Mutating a nanobody against an SCP domain-containing protein from Roseateles

How do you grip a surface where arginines, histidines and nonpolar side chains sit close together? Charged groups are costly to pull out of water, while nonpolar ones favor burial, and a binder has to accommodate both. That is the problem posed by this site on an SCP domain-containing protein from Roseateles, and the binder here is a nanobody (VHH). Nothing below is measured: structures and binding outcomes alike are computational predictions.

Target sequence: MRSPMKRPHFFFSRARSAWRLLGRWSLVLPMAGLGLALAQAAEAGAAKSCPSEAELRAELARLNAFRALPQSCGAHRLPAAPALRWDARLEASALAFASELSHGDQISHRGLKGSSLRQRFHQSGYVMRRAGENLAAGQESLDEVLATWTLSASHCENLMQAEFIDAGLACVVGPGRYDRYWVLHLGRPVEP

Starting nanobody: EVQLVESGGGVVQPGGSLRLSCAASGFTFRLVEMYWYRQAAGIERELIASIDTDGSAEYVDSVKGRFTISRDNSENTMYLQMNSLRAEDTGLYYCAADYDRGDKSVITAYWGQGTLVTVSS

Backbone model:
């Protein structure tokens, strides 16, 4: 865990009407401070987390709802695209790359040691006819990630490519400055 | 239009050699990484060798030391020299290349039709 909770919990409470209590408590109890030491569990911020694997898979339905209608990606009008299926190989490739990006604190379609999108798909066993990748970092929820991608012309165009039939989505919390790193892999296999 | 055409497949005895060729057209060959894949019956295609634009080659363990990938940029042709062939090397051999529109976020793979290599006594 690299960072505090998204919202610091402030149990500031403290000071207190101690005016009336100070003199009496201190003298009567050598341990008098104990009685007013509220165990302030000053809550450290909650640890940042990613959605569960089930939540990531469920997100496919929202992506498919978006693809089911014509969309404007910037100035480019695109027709509806077929539904995507969740693919375990693309899930694995997305997870591996999200982990790599988070540890390298980098957002790039080129891996830290030079890997290409083809090489990453191959490592998962996905023999592609077409491969696509959307990246995000810093977004705190699936809703925010999708909003970001659908409002970006290039990411939106990737989401709307009709040739893609498979998808995998991953999120990793890691030591990079953005906390959460998100990878969507889109694919069409050489033999569907 | 991109075209990849494999040739050089055939029937050979175990321990024999073959040289495969992949003739490429429709793109700037010298700027594109090239690949050989193999498909045995009933199995998905597997990557066996790759060669980058600078001639750097990589191999999977099962062919390392027996196969040599090379390229001739003046002829727009990639080669696979296969030595010490084994029965398990039998299959369709495909060459492949990627098309990338420059942003790296979408890659389209181009494939040849395949050339059959049969290793049997």
């Amino acid at each position: 865990m690299r960072s505090p909770m998204k919202r610091p919990h402030f149990f500031f409470s403290r000071a207190r009407s101690a005016w009336r209590l100070l003199g009496r408590w201190s003298l009567v109890l050598p341990m008098a401070g104990l009685g007013l030491a509220l165990a302030q569990a000053a809550e450290a911020g909650a640890a940042k987390s990613c959605p569960s694997e089930a939540e990531l898979r469920a997100e496919l339905a929202r992506l498919n709802a978006f693809r089911a209608l014509p969309q404007s990606c910037g100035a480019h009008r695109l027709p509806a695209a077929p539904a995507l299926r969740w693919d375990a190989r693309l899930e694995a490739s997305a997870l591996a790359f999200a982990s790599e990006l988070s540890h390298g604190d980098q957002i790039s379609h080129r891996g830290l040691k030079g890997s290409s999108l083809r090489q990453r798909f191959h490592q998962s066993g996905y023999v592609m006819r077409r491969a696509g990748e959307n990246l995000a970092a810093g977004q705190e929820s699936l809703d925010e990630v999708l909003a970001t991608w659908t409002l970006s012309a290039s990411h939106c165009e990737n989401l709307m490519q009709a040739e893609f039939i498979d998808a995998g989505l991953a999120c990793v919390v890691g030591p990079g400055r953005y906390d959460r790193y998100w990878v969507l892999h889109l694919g069409r296999p050489v033999e569907p | 239009e991109v075209q990849l055409v494999e040739s050089g497949g055939g029937v050979v005895q175990p321990g024999g050699s073959l040289r495969l060729s992949c003739a490429a057209s429709g793109f700037t060959f010298r700027l594109v990484e090239m690949y050989w894949y193999r498909q045995a019956a009933g199995i998905e295609r597997e990557l066996i060798a790759s060669i980058d634009t600078d001639g750097s080659a990589e191999y999977v363990d099962s062919v390392k030391g027996r196969f040599t990938i090379s390229r001739d940029n003046s002829e727009n042709t990639m080669y696979l020299q296969m030595n010490s062939l084994r029965a398990e090397d039998t299959g369709l051999y495909y060459c492949a290349a990627d098309y990338d529109r420059g942003d790296k976020s979408v890659i389209t793979a181009y494939w040849g039709q395949g050339t059959l290599v049969t290793v049997s006594s």

Numbering runs sequentially along each chain and follows no antibody scheme. In the starting model, the nanobody's CDR3 lies along a target strand, with the backbones of binder S105, I107 and A109 hydrogen-bonded to those of target E133, A131 and R129, respectively. Binder Y35, Y37 and D98 gather around R118 on a target helix. From the framework, E44 and R45 form salt bridges with target R89 and E191, L47 rests on target H122, and W111 covers target V127 and V190.

Each variant is built on, and compared with, the best design so far, which I call the incumbent.

With K104E, predicted binding is essentially unchanged from the starting design. This CDR3 lysine only grazes target H109 and L117, whereas the glutamate settles against H109 and forms a salt bridge with target R110. Elsewhere, binder Q39 gains a hydrogen bond to target E191, and binder V106 loses its packing against target F164. The new ion pair may repay little more than the cost of shedding water. K104 stays.

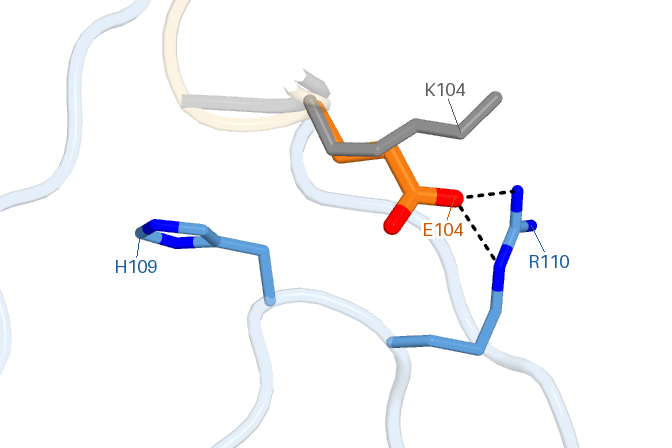
Binder mutation K104E, with the old side chain in gray, the new one in orange, and target H109 and R110 in blue. Only one of the repeated predictions is pictured each time, with dashes for its possible hydrogen bonds; the text counts only contacts that most of the models share.

For S105V/A109I, predicted binding goes down sharply. Besides pairing with the target strand, binder S105 lies against target H109 and hydrogen-bonds to N158, while binder A109 nestles against target M128 and R129. The double mutant cannot be placed reliably on the target, so there are no new contacts to read. Bulkier, beta-branched side chains might crowd the paired backbones, but this variant alone cannot divide the blame. Neither mutation is kept.

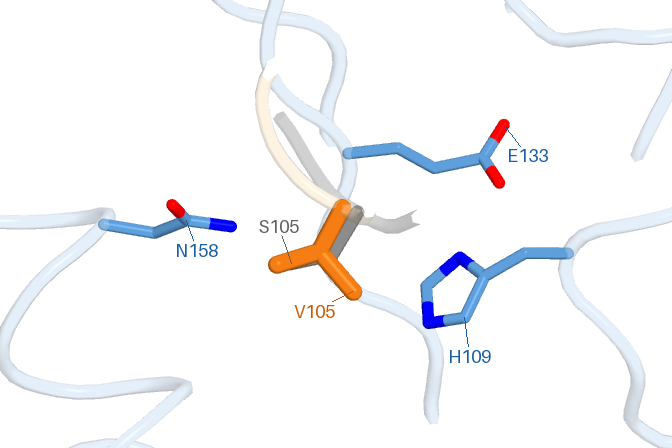
Binder mutation S105V with target H109, E133 and N158.

When S105E is introduced into the incumbent, modelled binding declines. The glutamate keeps what the serine has: packing against target H109, the backbone bond with E133 and a hydrogen bond to N158. The contacts therefore do not explain the loss. Extra bulk, or a negative charge brought near target E133, could be responsible. The serine remains.

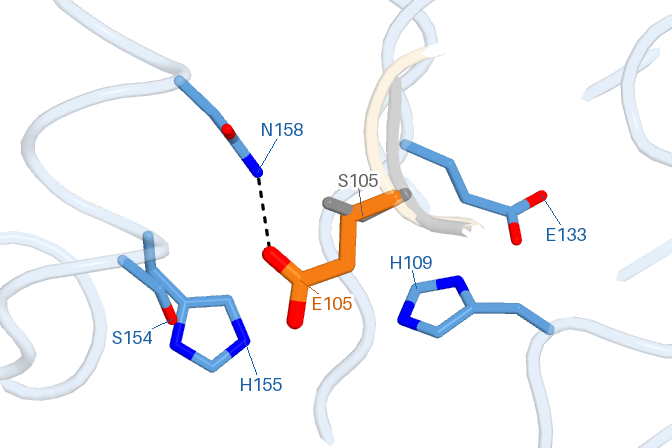
Binder mutation S105E with target H109, E133, S154, H155 and N158.

Variant T108Q has a computed affinity that roughly matches the incumbent's. In CDR3, T108 hydrogen-bonds to target R130. The longer glutamine preserves that link and also reaches the backbone of target R129. Holding a more flexible side chain still may cancel whatever the added hydrogen bond offers, and the mutation is not carried forward.

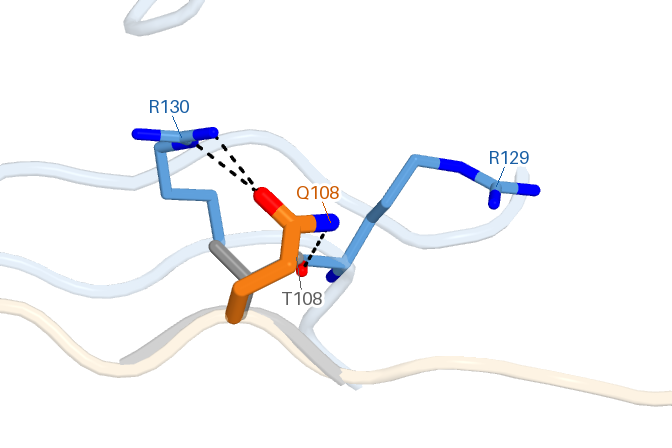
Binder mutation T108Q with target R129 and R130.

After E33H, the nanobody is predicted to hold the target more tightly than the incumbent does. The CDR1 glutamate only brushes target Q119, and the histidine has no lasting target contact, so the visible changes lie elsewhere. Binder Y35 gains a hydrogen bond to target R118, binder D100 a hydrogen bond to target S116, and binder R101 a backbone hydrogen bond to target R110. Binder D98 and V106 lose their packing against target R118 and F164, respectively. Removing an acid with no firm partner plausibly lets its neighbors settle better. E33H becomes the incumbent.

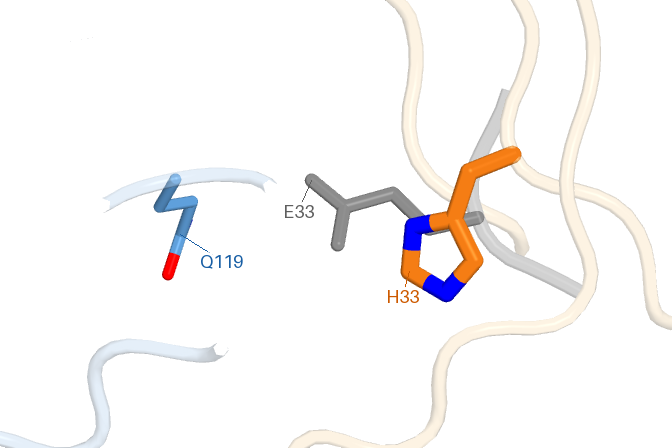
Binder mutation E33H with target Q119.

With Y35E, predicted binding deteriorates badly relative to the incumbent. The CDR1 tyrosine both leans on target R118 and hydrogen-bonds to it, and the glutamate trades these for a salt bridge. Binder D98 regains its packing against R118, while binder D100 loses its bond to target S116. Arginine's flat guanidinium group suits an aromatic neighbor, and this one already has an acidic partner in D98, so another carboxylate is probably a poor exchange for the ring. Y35E is dropped.

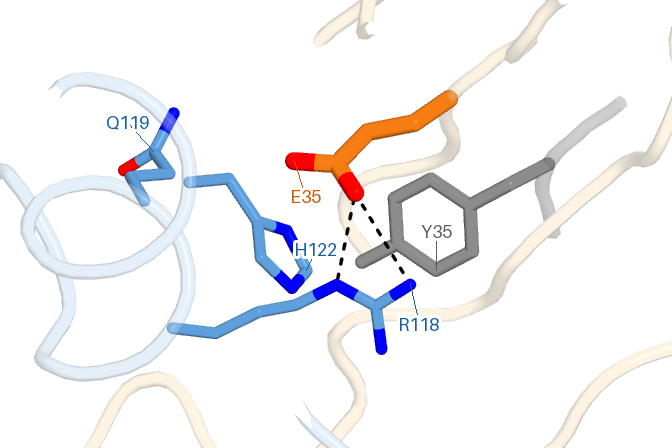
Binder mutation Y35E with target R118, Q119 and H122.

For Y35S/A96Y, computed binding goes up. Serine gives up the tyrosine's contacts with target R118 and makes no persistent ones of its own. At the base of CDR3, A96 has no regular target contact, and the new tyrosine just skims target R118 and M128. Meanwhile binder H33 now packs against R118 and hydrogen-bonds to it, and binder D100 exchanges its bond to target S116 for a backbone hydrogen bond to R118. It looks as though the histidine ring takes over the job of Y35. Neither mutation is tested alone, so the credit belongs to the pair, and the incumbent is now E33H/Y35S/A96Y.

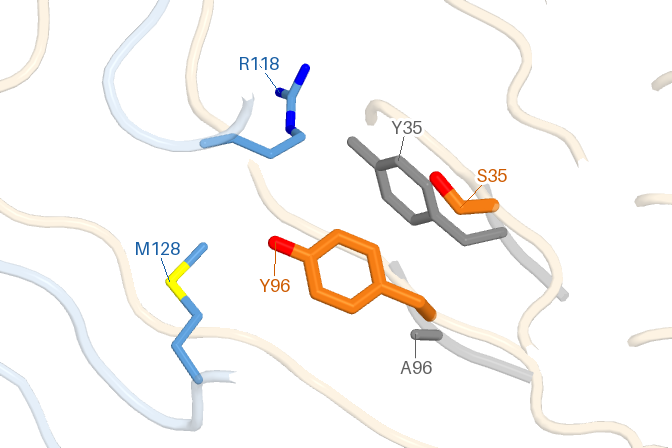
Binder mutations Y35S/A96Y with target R118 and M128.

When I107G is introduced, predicted binding falls steeply. In the incumbent, this CDR3 isoleucine fits against target L117, R118 and M128, spanning helix and strand. Glycine keeps the backbone bond with target A131 but loses all that packing, and the backbone bond from binder D100 to target R118 goes too. A vacated hydrophobic space and a floppier loop are the likely costs. I107 stays.

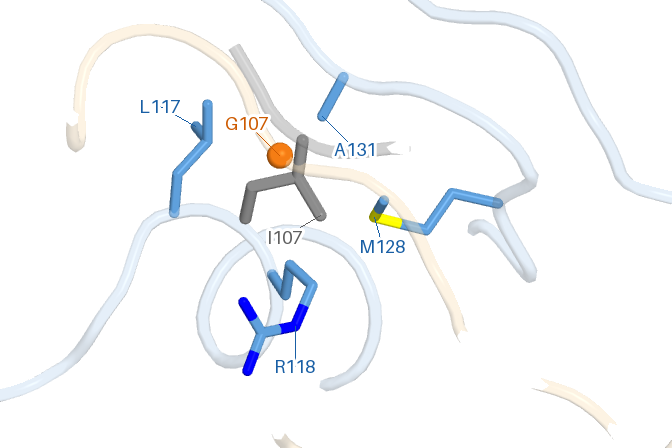
Binder mutation I107G with target L117, R118, M128 and A131.

Variant R101Q comes out about level with the incumbent in predicted affinity. This CDR3 position reaches target R110 through a backbone hydrogen bond, which glutamine makes just as arginine does. That suggests the side chain matters little here, even though a positive charge is removed. The incumbent stands.

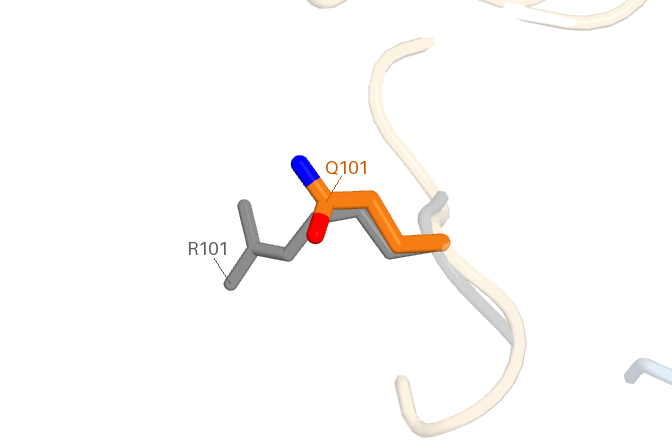
Binder mutation R101Q, with no target residue near enough to be drawn.

After H33E, the nanobody is expected to hold the target far more loosely than the incumbent does. The mutation removes the ring that lies against target R118 and hydrogen-bonds to it, and no trustworthy bound arrangement emerges for the glutamate. Notice that the starting design accommodates this same glutamate, but it also has Y35. With serine at position 35, the histidine seems to have become much harder to spare, and it is retained.

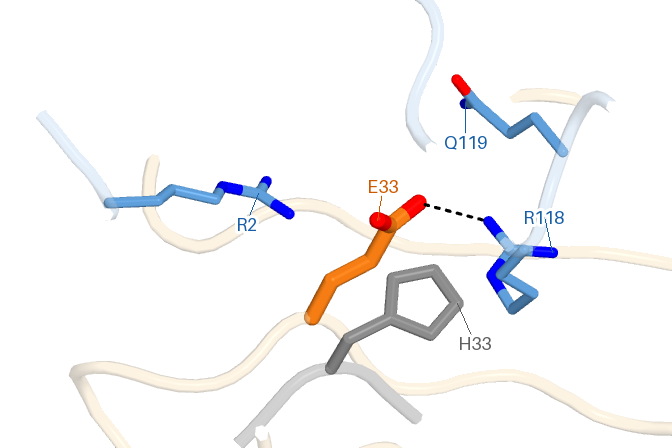
Binder mutation H33E with target R2, R118 and Q119.

With S105A, modelled binding stays about where the incumbent has it. Alanine keeps the packing against target H109 and the backbone bond with E133, but has no hydroxyl to offer target N158. That hydrogen bond thus appears dispensable, at least when the side chain stays small. With no gain, the serine is left in place.

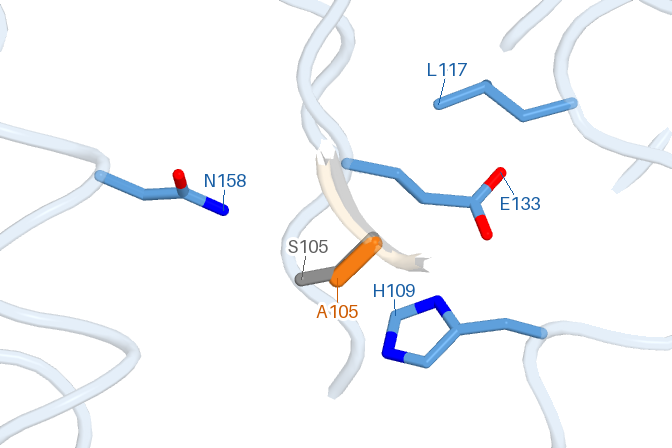
Binder mutation S105A with target H109, L117, E133 and N158.

For H33D, predicted binding goes down a long way. Aspartate loses the histidine's hold on target R118 and makes only glancing contact with target M1. The backbone bonds from binder D100 and R101 to target R118 and R110 disappear as well. New packing by binder Y96, V106 and I107, against target R118, R130 and A131 respectively, does not make up for it. Both acids fare poorly at position 33 in this background, which suggests that opposite charge cannot replace a ring fitted against the arginine. H33 stays.

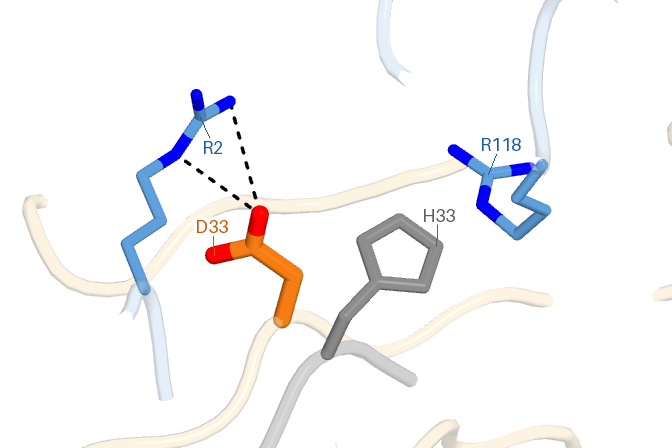
Binder mutation H33D with target R2 and R118.

When Y99K is introduced into the incumbent, computed binding improves. Neither tyrosine nor lysine keeps up any contact with the target from this CDR3 position, and nothing is gained or lost elsewhere, so the contacts offer no explanation. A lysine between binder D98 and D100 might influence the loop's shape or charge balance, but that is a guess. Y99K joins the incumbent.

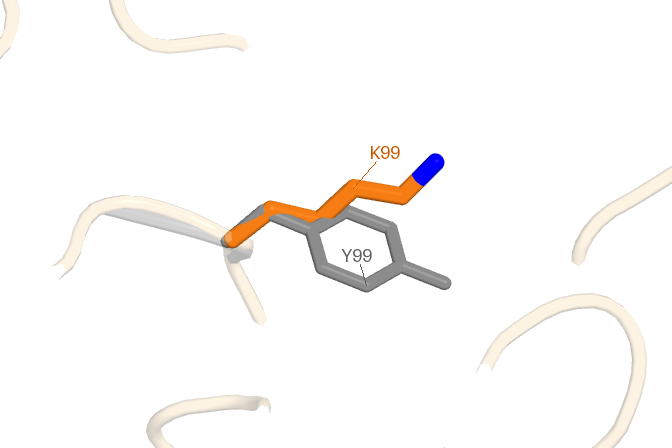
Binder mutation Y99K, with no target residue close enough to appear.

Variant K104M has much the same predicted affinity as the incumbent. Methionine, like lysine, only grazes target H109 and L117. Positive, negative and nonpolar side chains all perform similarly here, as one might expect at the rim of an interface. The lysine is kept.

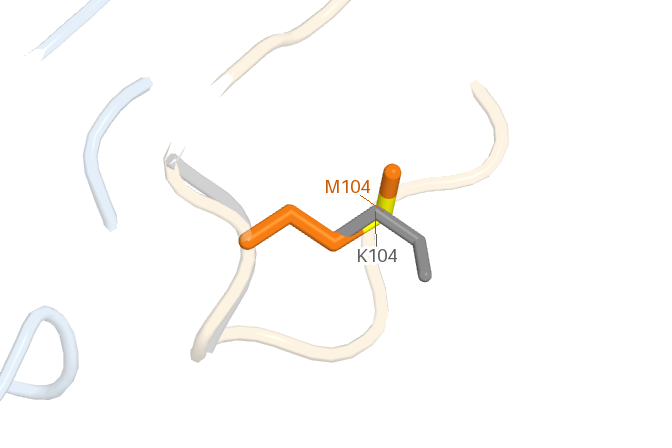
Binder mutation K104M, with no target residue within drawing range.

After S105V on its own, the nanobody is predicted to hold the target more loosely than the incumbent does. Valine retains the packing against target H109 and the backbone bond with E133 but loses the hydrogen bond to N158. That loss is unlikely to be the cause, since alanine lacks the bond without penalty and glutamate keeps it yet does worse. A preference for small size fits all these results. The larger drop for S105V/A109I hints that A109I adds harm, although the backgrounds differ. S105V is not adopted.

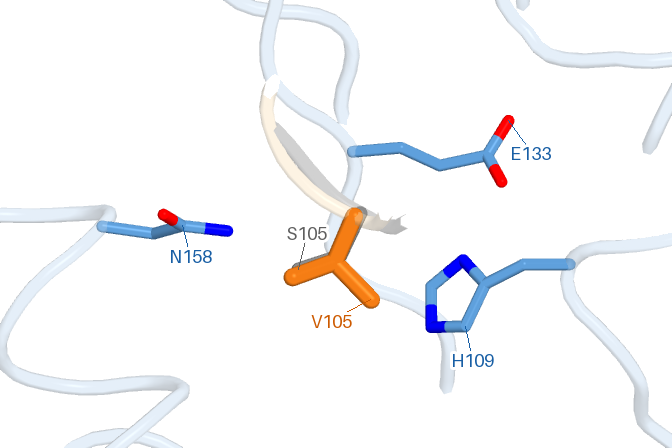
Binder mutation S105V beside target H109, E133 and N158.

The best design overall is E33H/Y35S/A96Y/Y99K. It is predicted to bind far better than the starting nanobody, and its interface is modelled with confidence.

Final nanobody: EVQLVESGGGVVQPGGSLRLSCAASGFTFRLVHMSWYRQAAGIERELIASIDTDGSAEYVDSVKGRFTISRDNSENTMYLQMNSLRAEDTGLYYCYADKDRGDKSVITAYWGQGTLVTVSS

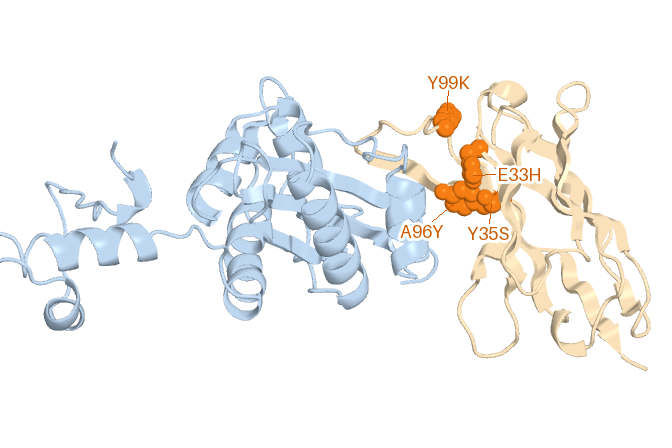
The whole final complex, with the target in pale blue, the binder in pale orange and the side chains changed by E33H/Y35S/A96Y/Y99K as orange spheres.

So what does this target want? The predictions favor a CDR3 that pairs its backbone with the target strand through binder positions 105, 107 and 109. They favor a small residue at 105 (serine or alanine) and a substantial hydrophobic one at 107, with alanine the cautious choice at 109. Around target R118, they favor a ring that can both pack and hydrogen-bond, best supplied here by binder H33 alongside S35 and Y96, together with the salt bridge from binder D98. Lysine is preferred to tyrosine at binder position 99, for unclear reasons. The framework contacts of E44, R45, L47 and W111 are present at both start and finish, though no variant tests them.

The predictions argue against acids at binder positions 33 and 35, larger side chains at 105 and glycine at 107. Binder positions 101, 104 and 108 accept the substitutions tried but gain nothing from them. For all the arginine on this surface, no added acid improves predicted binding, and a close fit appears to count for more than extra opposite charge.